CRM domain-containing protein (bacterial): notes on an antibody Fv interface

This site poses a problem of mixed company. The target is a bacterial CRM domain-containing protein, and the face used here crowds basic residues (K12, R56, K60, K64) against acidic ones (D55, E57, E61, D68), with a greasy patch of F63, A74 and L77 close by and M65 exposed among the charges. A binder has to cover the grease while giving each charge a suitable partner. A side chain that suits one lysine may sit badly beside the glutamate next to it.

Target: MPLTPKQKQTLKAQAHALHPIVLIGNNGFTDNVKKEIETGLEAHELIKIRMQQTDRESRKETFKMICDTVHAEAIQLVGKVGILYRESARKNKVKK

The binder is an antibody Fv. H: marks its heavy chain and L: its light chain, and residues are numbered sequentially along each chain as shown, not by an antibody scheme.

Starting design: VH: QVQLKESGPGILQPSQTLSLTCSFSGFSESIDESLLSWIRQPSGKGLEWLAHIIGEDLTRYNPSLKSRLKISKDTSNNQVFLKITSVDTADTATYYCVQFYRGYWGQGTSVTVSS VL: DIVLTQSPGSLAVSLGQRATISCRASESLEMLDEYYLHWYQQKPGQPPKLLIYRASTRASGIPDRFSGSGSRTDFTLTINPVEADDVATYYCQQSNKTPYTFGAGTKLEIK

Structures and outcomes alike are computed, not measured: the effect of each swap is inferred from how a structure prediction model scores the interface. Whether any of these designs really binds is unknown.

In the starting model, H:L35, H:I54, H:L58 and H:R60 lie along the target helix from S58 to D68, with H:R60 in a salt bridge to D68. L:L32 covers the greasy patch, L:Y36 rests against K60, and L:R54 pairs with E57. This design is the first incumbent. Each trial is compared with the incumbent of the moment, which is replaced only when a variant scores better.

Trial 1 is a single swap in CDR-H2, H:I54->R. It is expected to reduce affinity strongly, and the incumbent stays. The isoleucine nestles against target E61 and M65. The arginine cannot be placed reliably, so its contacts are unknown. An acidic neighbour such as E61 might seem to invite a positive charge, but the swap also gives up a greasy partner for M65, which may be the larger loss.

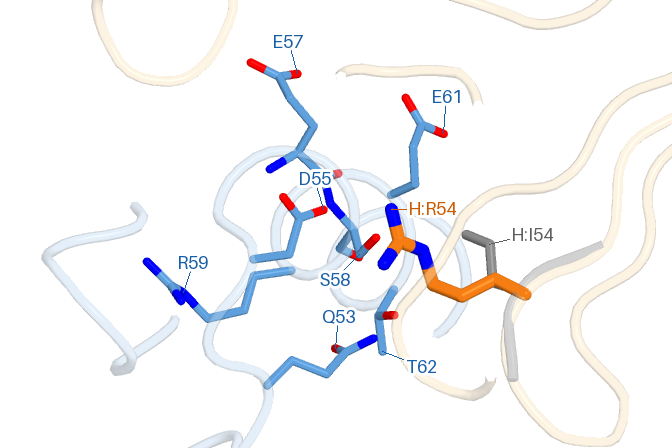
H:I54->R laid onto the earlier design's pose, with the old side chain in gray, the new one in orange and target residues, including Q53, E57, S58 and E61, in blue. Here and below, any dashes link polar atoms that lie close in one sampled model; the discussion ignores those that don't recur across predictions.

Trial 2 turns to CDR-L3 with L:Y100->W. The score hardly moves, so the incumbent stays. The tyrosine hydrogen-bonds to target E61, while the tryptophan only grazes that residue. Losing a polar contact with no clear penalty suggests that this hydrogen bond adds little to the prediction, though the contacts do not show what makes up for it.

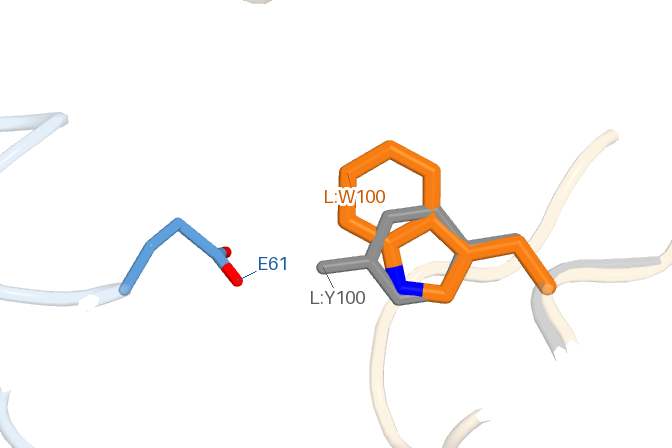
L:Y100->W beside target E61, with the old binder laid onto the new pose.

Trial 3 tests L:Y36->L in CDR-L1. It is inferior by a wide margin, and the incumbent is kept. The tyrosine lies against target K60; the leucine has no dependable placement. An aromatic ring can sit favorably against a lysine's positive charge, and leucine has no ring to offer, which is a likely reason for the drop.

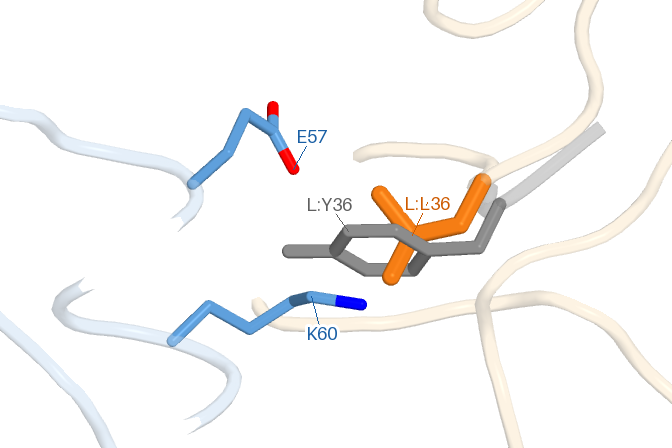
L:Y36->L laid onto the earlier design's pose, near target E57 and K60.

Trial 4 combines H:L58->F in CDR-H2 with L:Y36->L and L:Y100->H. The predicted effect is negative, and the incumbent remains. Before the swaps, H:L58 touches target M65, L:Y36 touches K60 and L:Y100 hydrogen-bonds to E61. None of the three replacements is modelled with confidence. L:Y36->L is already unfavorable alone, so it may account for the loss, but the effects of the phenylalanine and the histidine cannot be separated from it.

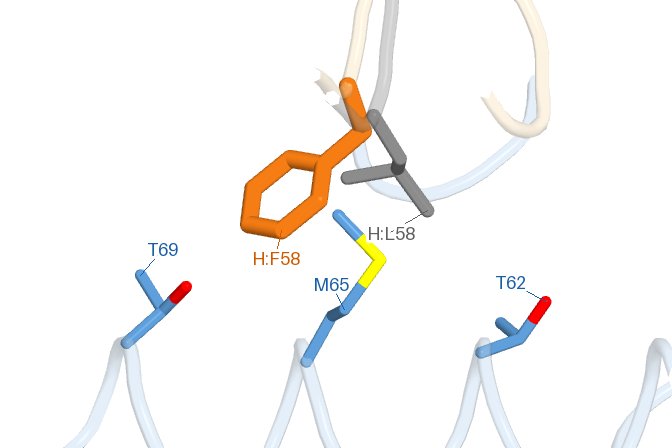
H:L58->F laid onto the earlier design's pose, near target T62, M65 and T69.

Trial 5 is H:T59->V, also in CDR-H2. It scores level with the incumbent, which stays. Threonine and valine are similar in size, and both only brush target M65. A position with so little contact plausibly has little influence on the score.

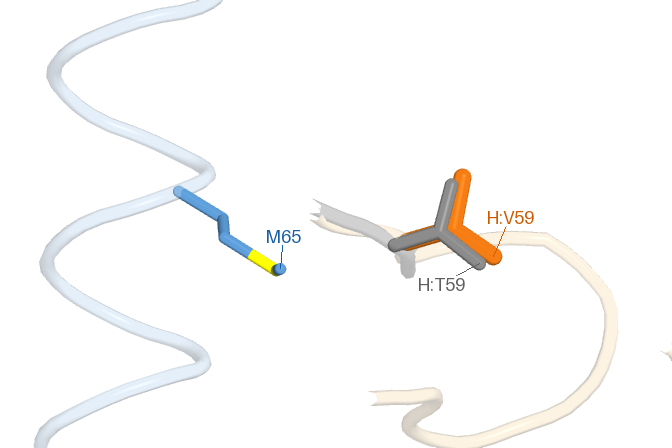
H:T59->V near target M65.

Trial 6 changes the residue over the greasy patch, L:L32->F in CDR-L1. It is expected to enhance affinity and becomes the new incumbent. The leucine covers target F63, A74, Q76 and L77; the phenylalanine keeps all four and adds K60. Elsewhere, H:H52 now meets E61 and L:Y36 meets E57, while L:D33 loses its salt bridge with K12. The larger aromatic side chain probably fills this patch better, and its gain appears to outweigh the lost charge pair.

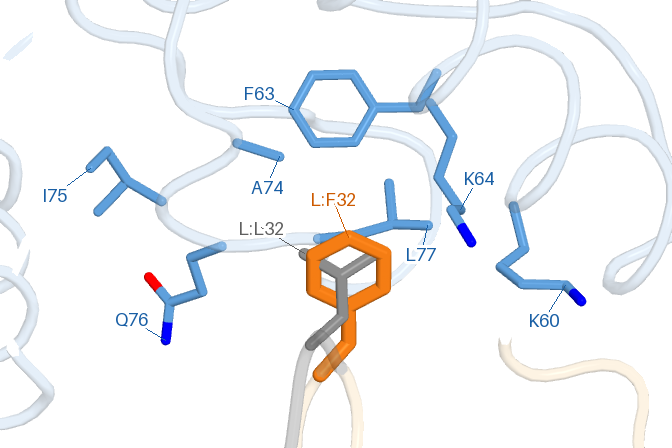
L:L32->F over target K60, F63, A74, Q76 and L77.

Trial 7 puts three polar or charged residues into the light chain: L:M31->Q, L:Y36->E and L:Y100->E. Together they score below the incumbent, which stays. L:M31 sits against target K60 and K64; the glutamine hydrogen-bonds to K64 but leaves K60. L:Y36 contacts E57 and K60; the glutamate forms a salt bridge with K60 but drops E57. L:Y100, which both touches and hydrogen-bonds to E61, gives way to a glutamate with no lasting contact. New polar contacts from H:H52 and H:R60 to E61, and from L:E34 to K60, do not rescue the score, and L:S95 loses its backbone hydrogen bond to K60. Placing acids near E57 and E61 may be part of the cost, though the shares cannot be divided.

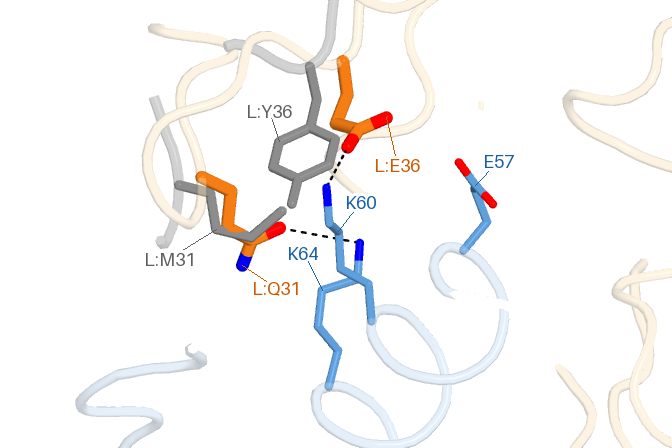
L:Y36->E and L:M31->Q near target E57, K60 and K64.

Trial 8 trims CDR-H3 with H:Y101->A. The variant is superior by the score and becomes the incumbent. The tyrosine leans on target D55, whereas the much smaller alanine touches both D55 and E57. The likely reading is that a small residue lets the loop sit closer here, and that the aromatic ring is not needed.

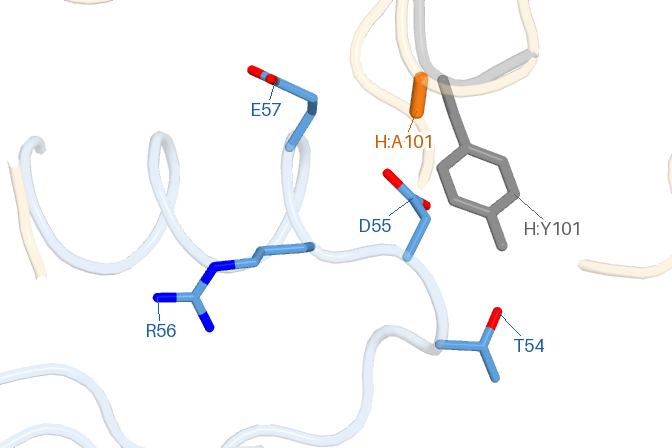
H:Y101->A near target T54, D55, R56 and E57.

Trial 9 replaces an acid in CDR-H2, H:D57->V. The predicted effect is positive, and the variant is carried forward. The aspartate makes no lasting contact; the valine just reaches target F29. L:D33 also gains a hydrogen bond to Q76. A greasy side chain suits F29 better than a charged one, but so light a touch hardly explains the whole improvement.

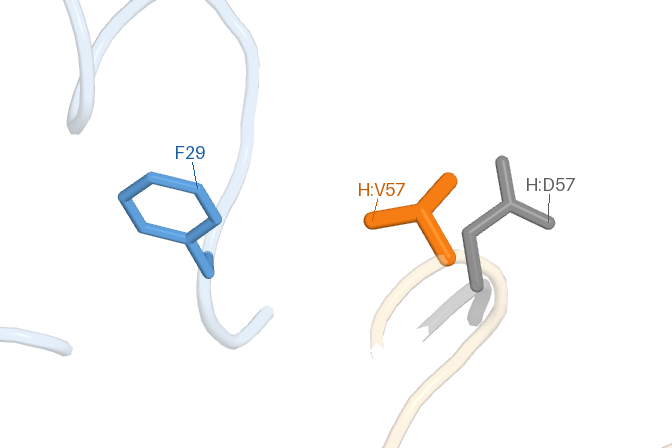
H:D57->V near target F29.

Trial 10 exchanges one greasy residue for its isomer, H:L35->I in CDR-H1. It scores below the incumbent, which stays. Both side chains lie against target E57, S58 and E61, but the leucine's backbone hydrogen bond to S58 is missing from the isoleucine model. H:A101 picks up E57, and L:D33 loses its bond to Q76. Isoleucine matches leucine in size and greasiness, so the lost hydrogen bonds are the likelier cause.

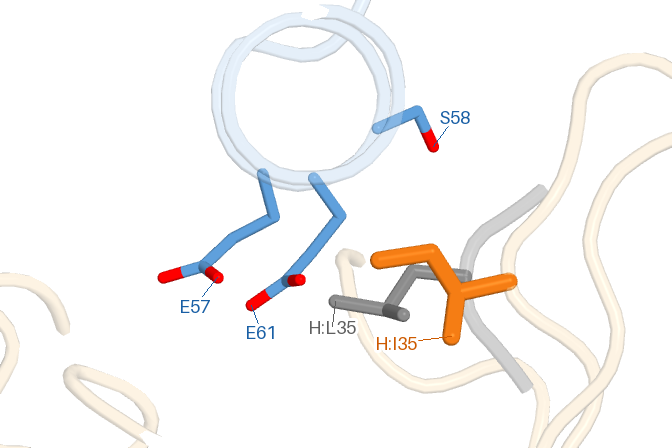
H:L35->I near target E57, S58 and E61.

Trial 11 alters three CDR-L1 positions at once: L:M31->L, L:F32->R and L:Y36->D. The set is far inferior, and the incumbent holds. L:F32 covers K60, F63, A74, Q76 and L77 and makes a backbone hydrogen bond to R56; the arginine merely skims Q76, L77 and V78. The aspartate at 36 gains a salt bridge with K60 but sits near the like-charged E57 and loses the tyrosine's hydrogen bond to R56. The leucine at 31 keeps K60 but not K64. H:H52 reaches M65 and L:S95 hydrogen-bonds to K60, while L:D33 lets go of Q76. A charged arginine is a poor match for a greasy patch, which probably contributes, but no single swap can be blamed.

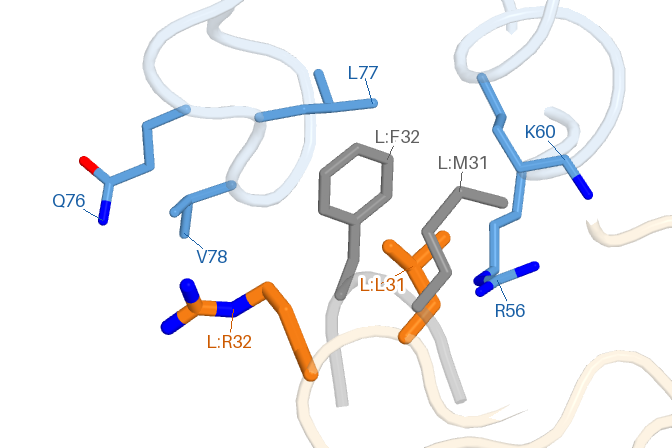
L:F32->R and L:M31->L near target R56, K60, Q76, L77 and V78, with the old binder laid onto the new pose.

Trial 12 isolates that central position with L:F32->L. It is expected to reduce affinity, so the phenylalanine stays in the incumbent. The leucine still covers target F63, A74, Q76 and L77, but loses K60 and the backbone hydrogen bond to R56. L:D33 trades its bond to Q76 for a salt bridge with K12. As in trial 6, the aromatic residue scores above leucine, even though leucine brings back the K12 pair.

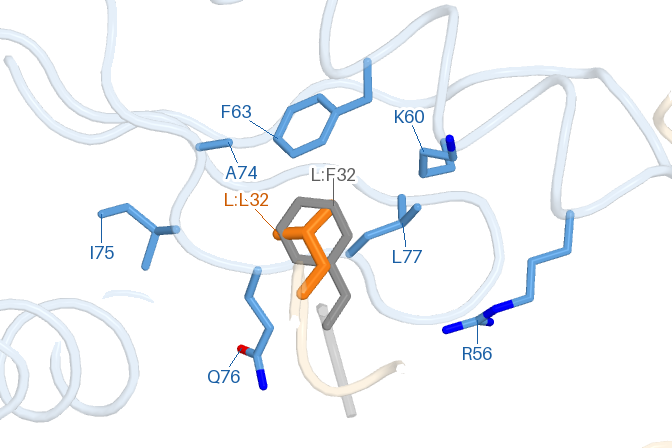
L:F32->L near target R56, K60, F63, A74, Q76 and L77.

Trial 13 is a like-for-like charge swap in CDR-H2, H:R60->K. It ranks below the incumbent, which is retained. Arginine and lysine both touch target M65 and both form a salt bridge with D68. The only recorded loss is remote, the hydrogen bond from L:D33 to Q76. The contacts at this position therefore do not explain the result, and positive charge alone does not seem to be enough.

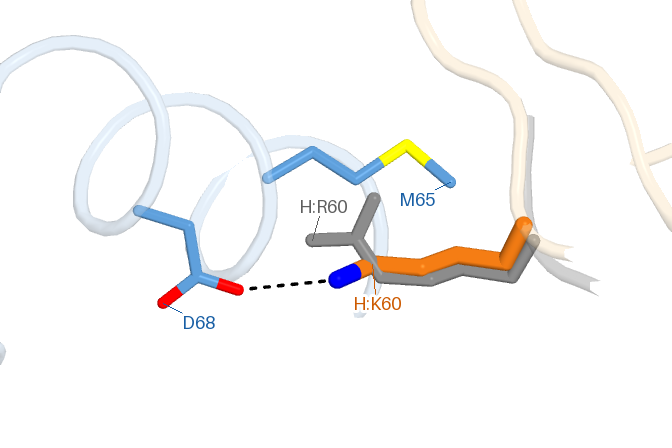
H:R60->K near target M65 and D68.

Trial 14 groups H:D32->N in CDR-H1, H:G55->N in CDR-H2 and L:M31->L in CDR-L1. The combination scores above the incumbent and takes its place. H:D32 only grazes target N26, while the asparagine's side chain hydrogen-bonds to the N26 backbone. H:N55 makes no lasting contact, as the glycine did, and L:L31 keeps K60 and K64. Elsewhere, H:I54 moves from E61 and T62 to S58, H:A101 gains E57 and L:S95 hydrogen-bonds to K60. The new bond at N26 is a plausible contributor, but none of the three swaps is tested alone in this setting.

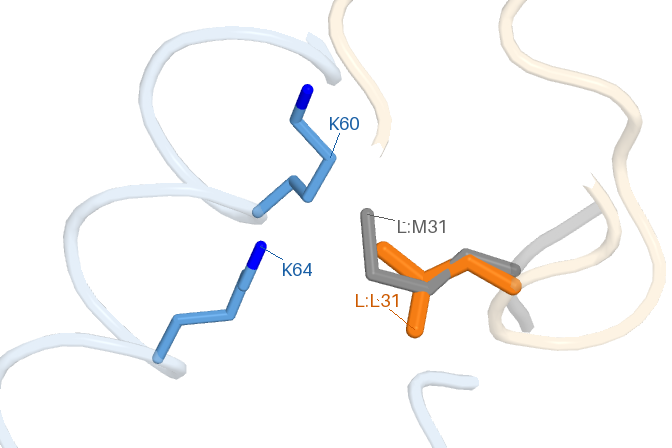
L:M31->L near target K60 and K64.

Trial 15 makes the swaps H:N32->Y, H:I54->H and L:E34->D. Its score falls far below that of the incumbent, which stays. The tyrosine exchanges the hydrogen bond at N26 for broader contact with target N26, N27 and G28. The histidine loses S58 and only skims Q53, T62 and M65. The aspartate gains a salt bridge with R56, where the glutamate made slight contact. H:E29 and H:V57 also gain contacts, to T54 and F29, but H:L35 loses S58 entirely and H:L58 loses T62. The more polar histidine may weaken the fit along the helix, though the three effects remain entangled.

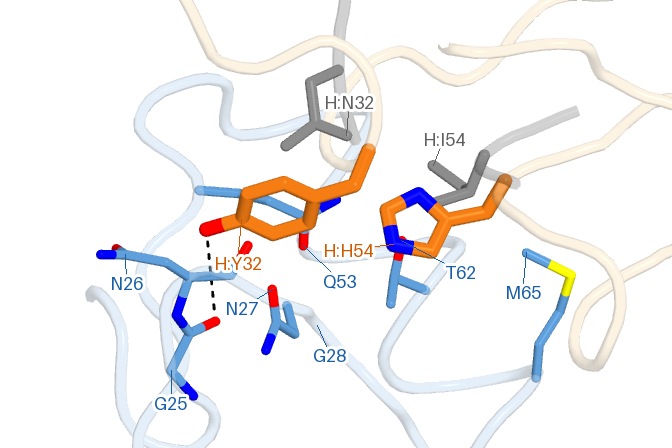
H:N32->Y and H:I54->H near target N26, N27, G28, Q53, T62 and M65.

Trial 16 joins H:I54->L, H:A101->S and L:F32->L. The predicted effect is strongly negative, and the incumbent stands. The whole pose shifts. H:L54 contacts target T62 instead of S58. H:S101 leaves D55 but touches E57 and E61, with a backbone hydrogen bond to E61. L:L32 keeps F63, A74 and Q76 but loses K60, K64, L77 and the backbone bond to R56. H:L35 and H:H52 reach M65 and H:N55 hydrogen-bonds to the F29 backbone, yet H:N32 loses N26 and H:L35 loses S58. The smaller, non-aromatic residue at L:32 is unfavorable alone in trial 12 and may contribute here; the other two swaps cannot be judged separately.

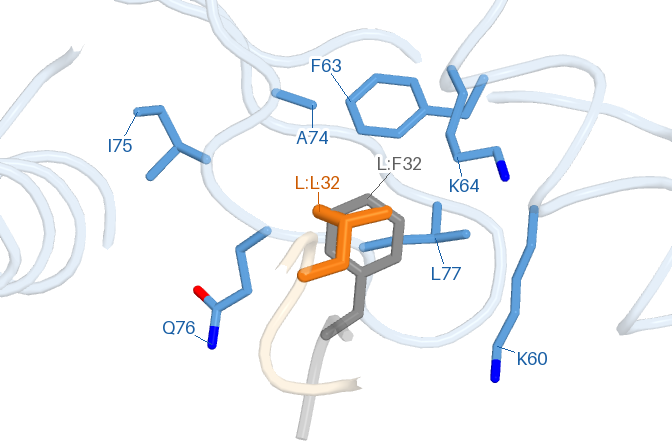
L:F32->L near target K60, F63, K64, A74, Q76 and L77.

Trial 17 returns to CDR-H2 with H:T59->K. It makes no real difference to the score, and the incumbent is unchanged. Threonine and lysine alike have only slight contact with target M65, so even an added positive charge appears to matter little at this edge.

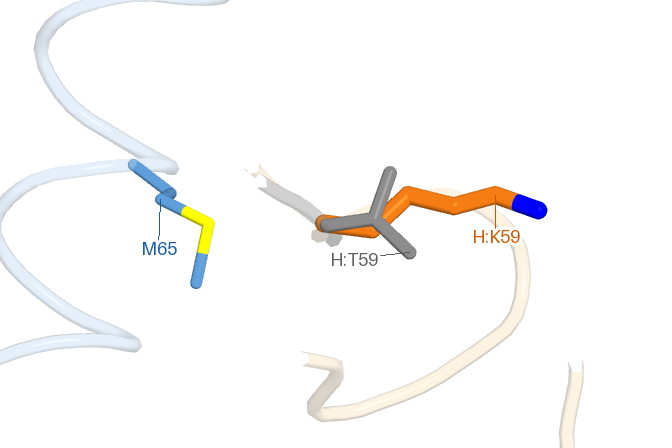
H:T59->K near target M65.

The best design overall is the one from trial 14. It carries L:L32->F, H:Y101->A, H:D57->V, H:D32->N, H:G55->N and L:M31->L, and it is predicted to be far superior to the starting design.

Final design: VH: QVQLKESGPGILQPSQTLSLTCSFSGFSESINESLLSWIRQPSGKGLEWLAHIINEVLTRYNPSLKSRLKISKDTSNNQVFLKITSVDTADTATYYCVQFARGYWGQGTSVTVSS VL: DIVLTQSPGSLAVSLGQRATISCRASESLELFDEYYLHWYQQKPGQPPKLLIYRASTRASGIPDRFSGSGSRTDFTLTINPVEADDVATYYCQQSNKTPYTFGAGTKLEIK

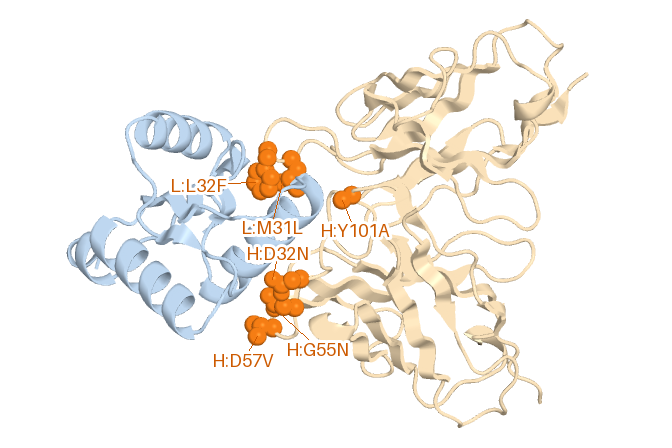
The whole final complex, with the target in pale blue, the binder in pale orange and the side chains that differ from the start as orange spheres.

What this target wants, as far as the predictions go, is an aromatic and greasy core ringed by well-matched charges. The clearest case is L:32 over F63, A74 and L77, where phenylalanine is favored over leucine in both directions; arginine appears only in a losing group. At L:36, beside E57 and K60, the predictions favor tyrosine. Leucine is much worse alone, and acids fare badly in combinations despite pairing with K60.

Along the helix, H:35 favors leucine over isoleucine, with its backbone bond to S58. H:54 favors isoleucine: arginine is much worse alone, while histidine and leucine are seen only in losing groups. Leucine at H:58 is a reasonable default, since phenylalanine was never tested alone. H:60 favors arginine over lysine opposite D68.

Near D55 and E57, H:101 favors a small alanine over tyrosine, and H:57 favors valine over aspartate. Asparagine at H:32 and leucine at L:31 belong to a favorable group, but their separate worth is unproven. H:59 tolerates valine and lysine, and L:100 tolerates tryptophan, so these positions offer room for other aims.

The main things to avoid are charge over the greasy patch, acids close to E57 and E61, and the assumption that one new salt bridge will pay for lost aromatic or greasy contact.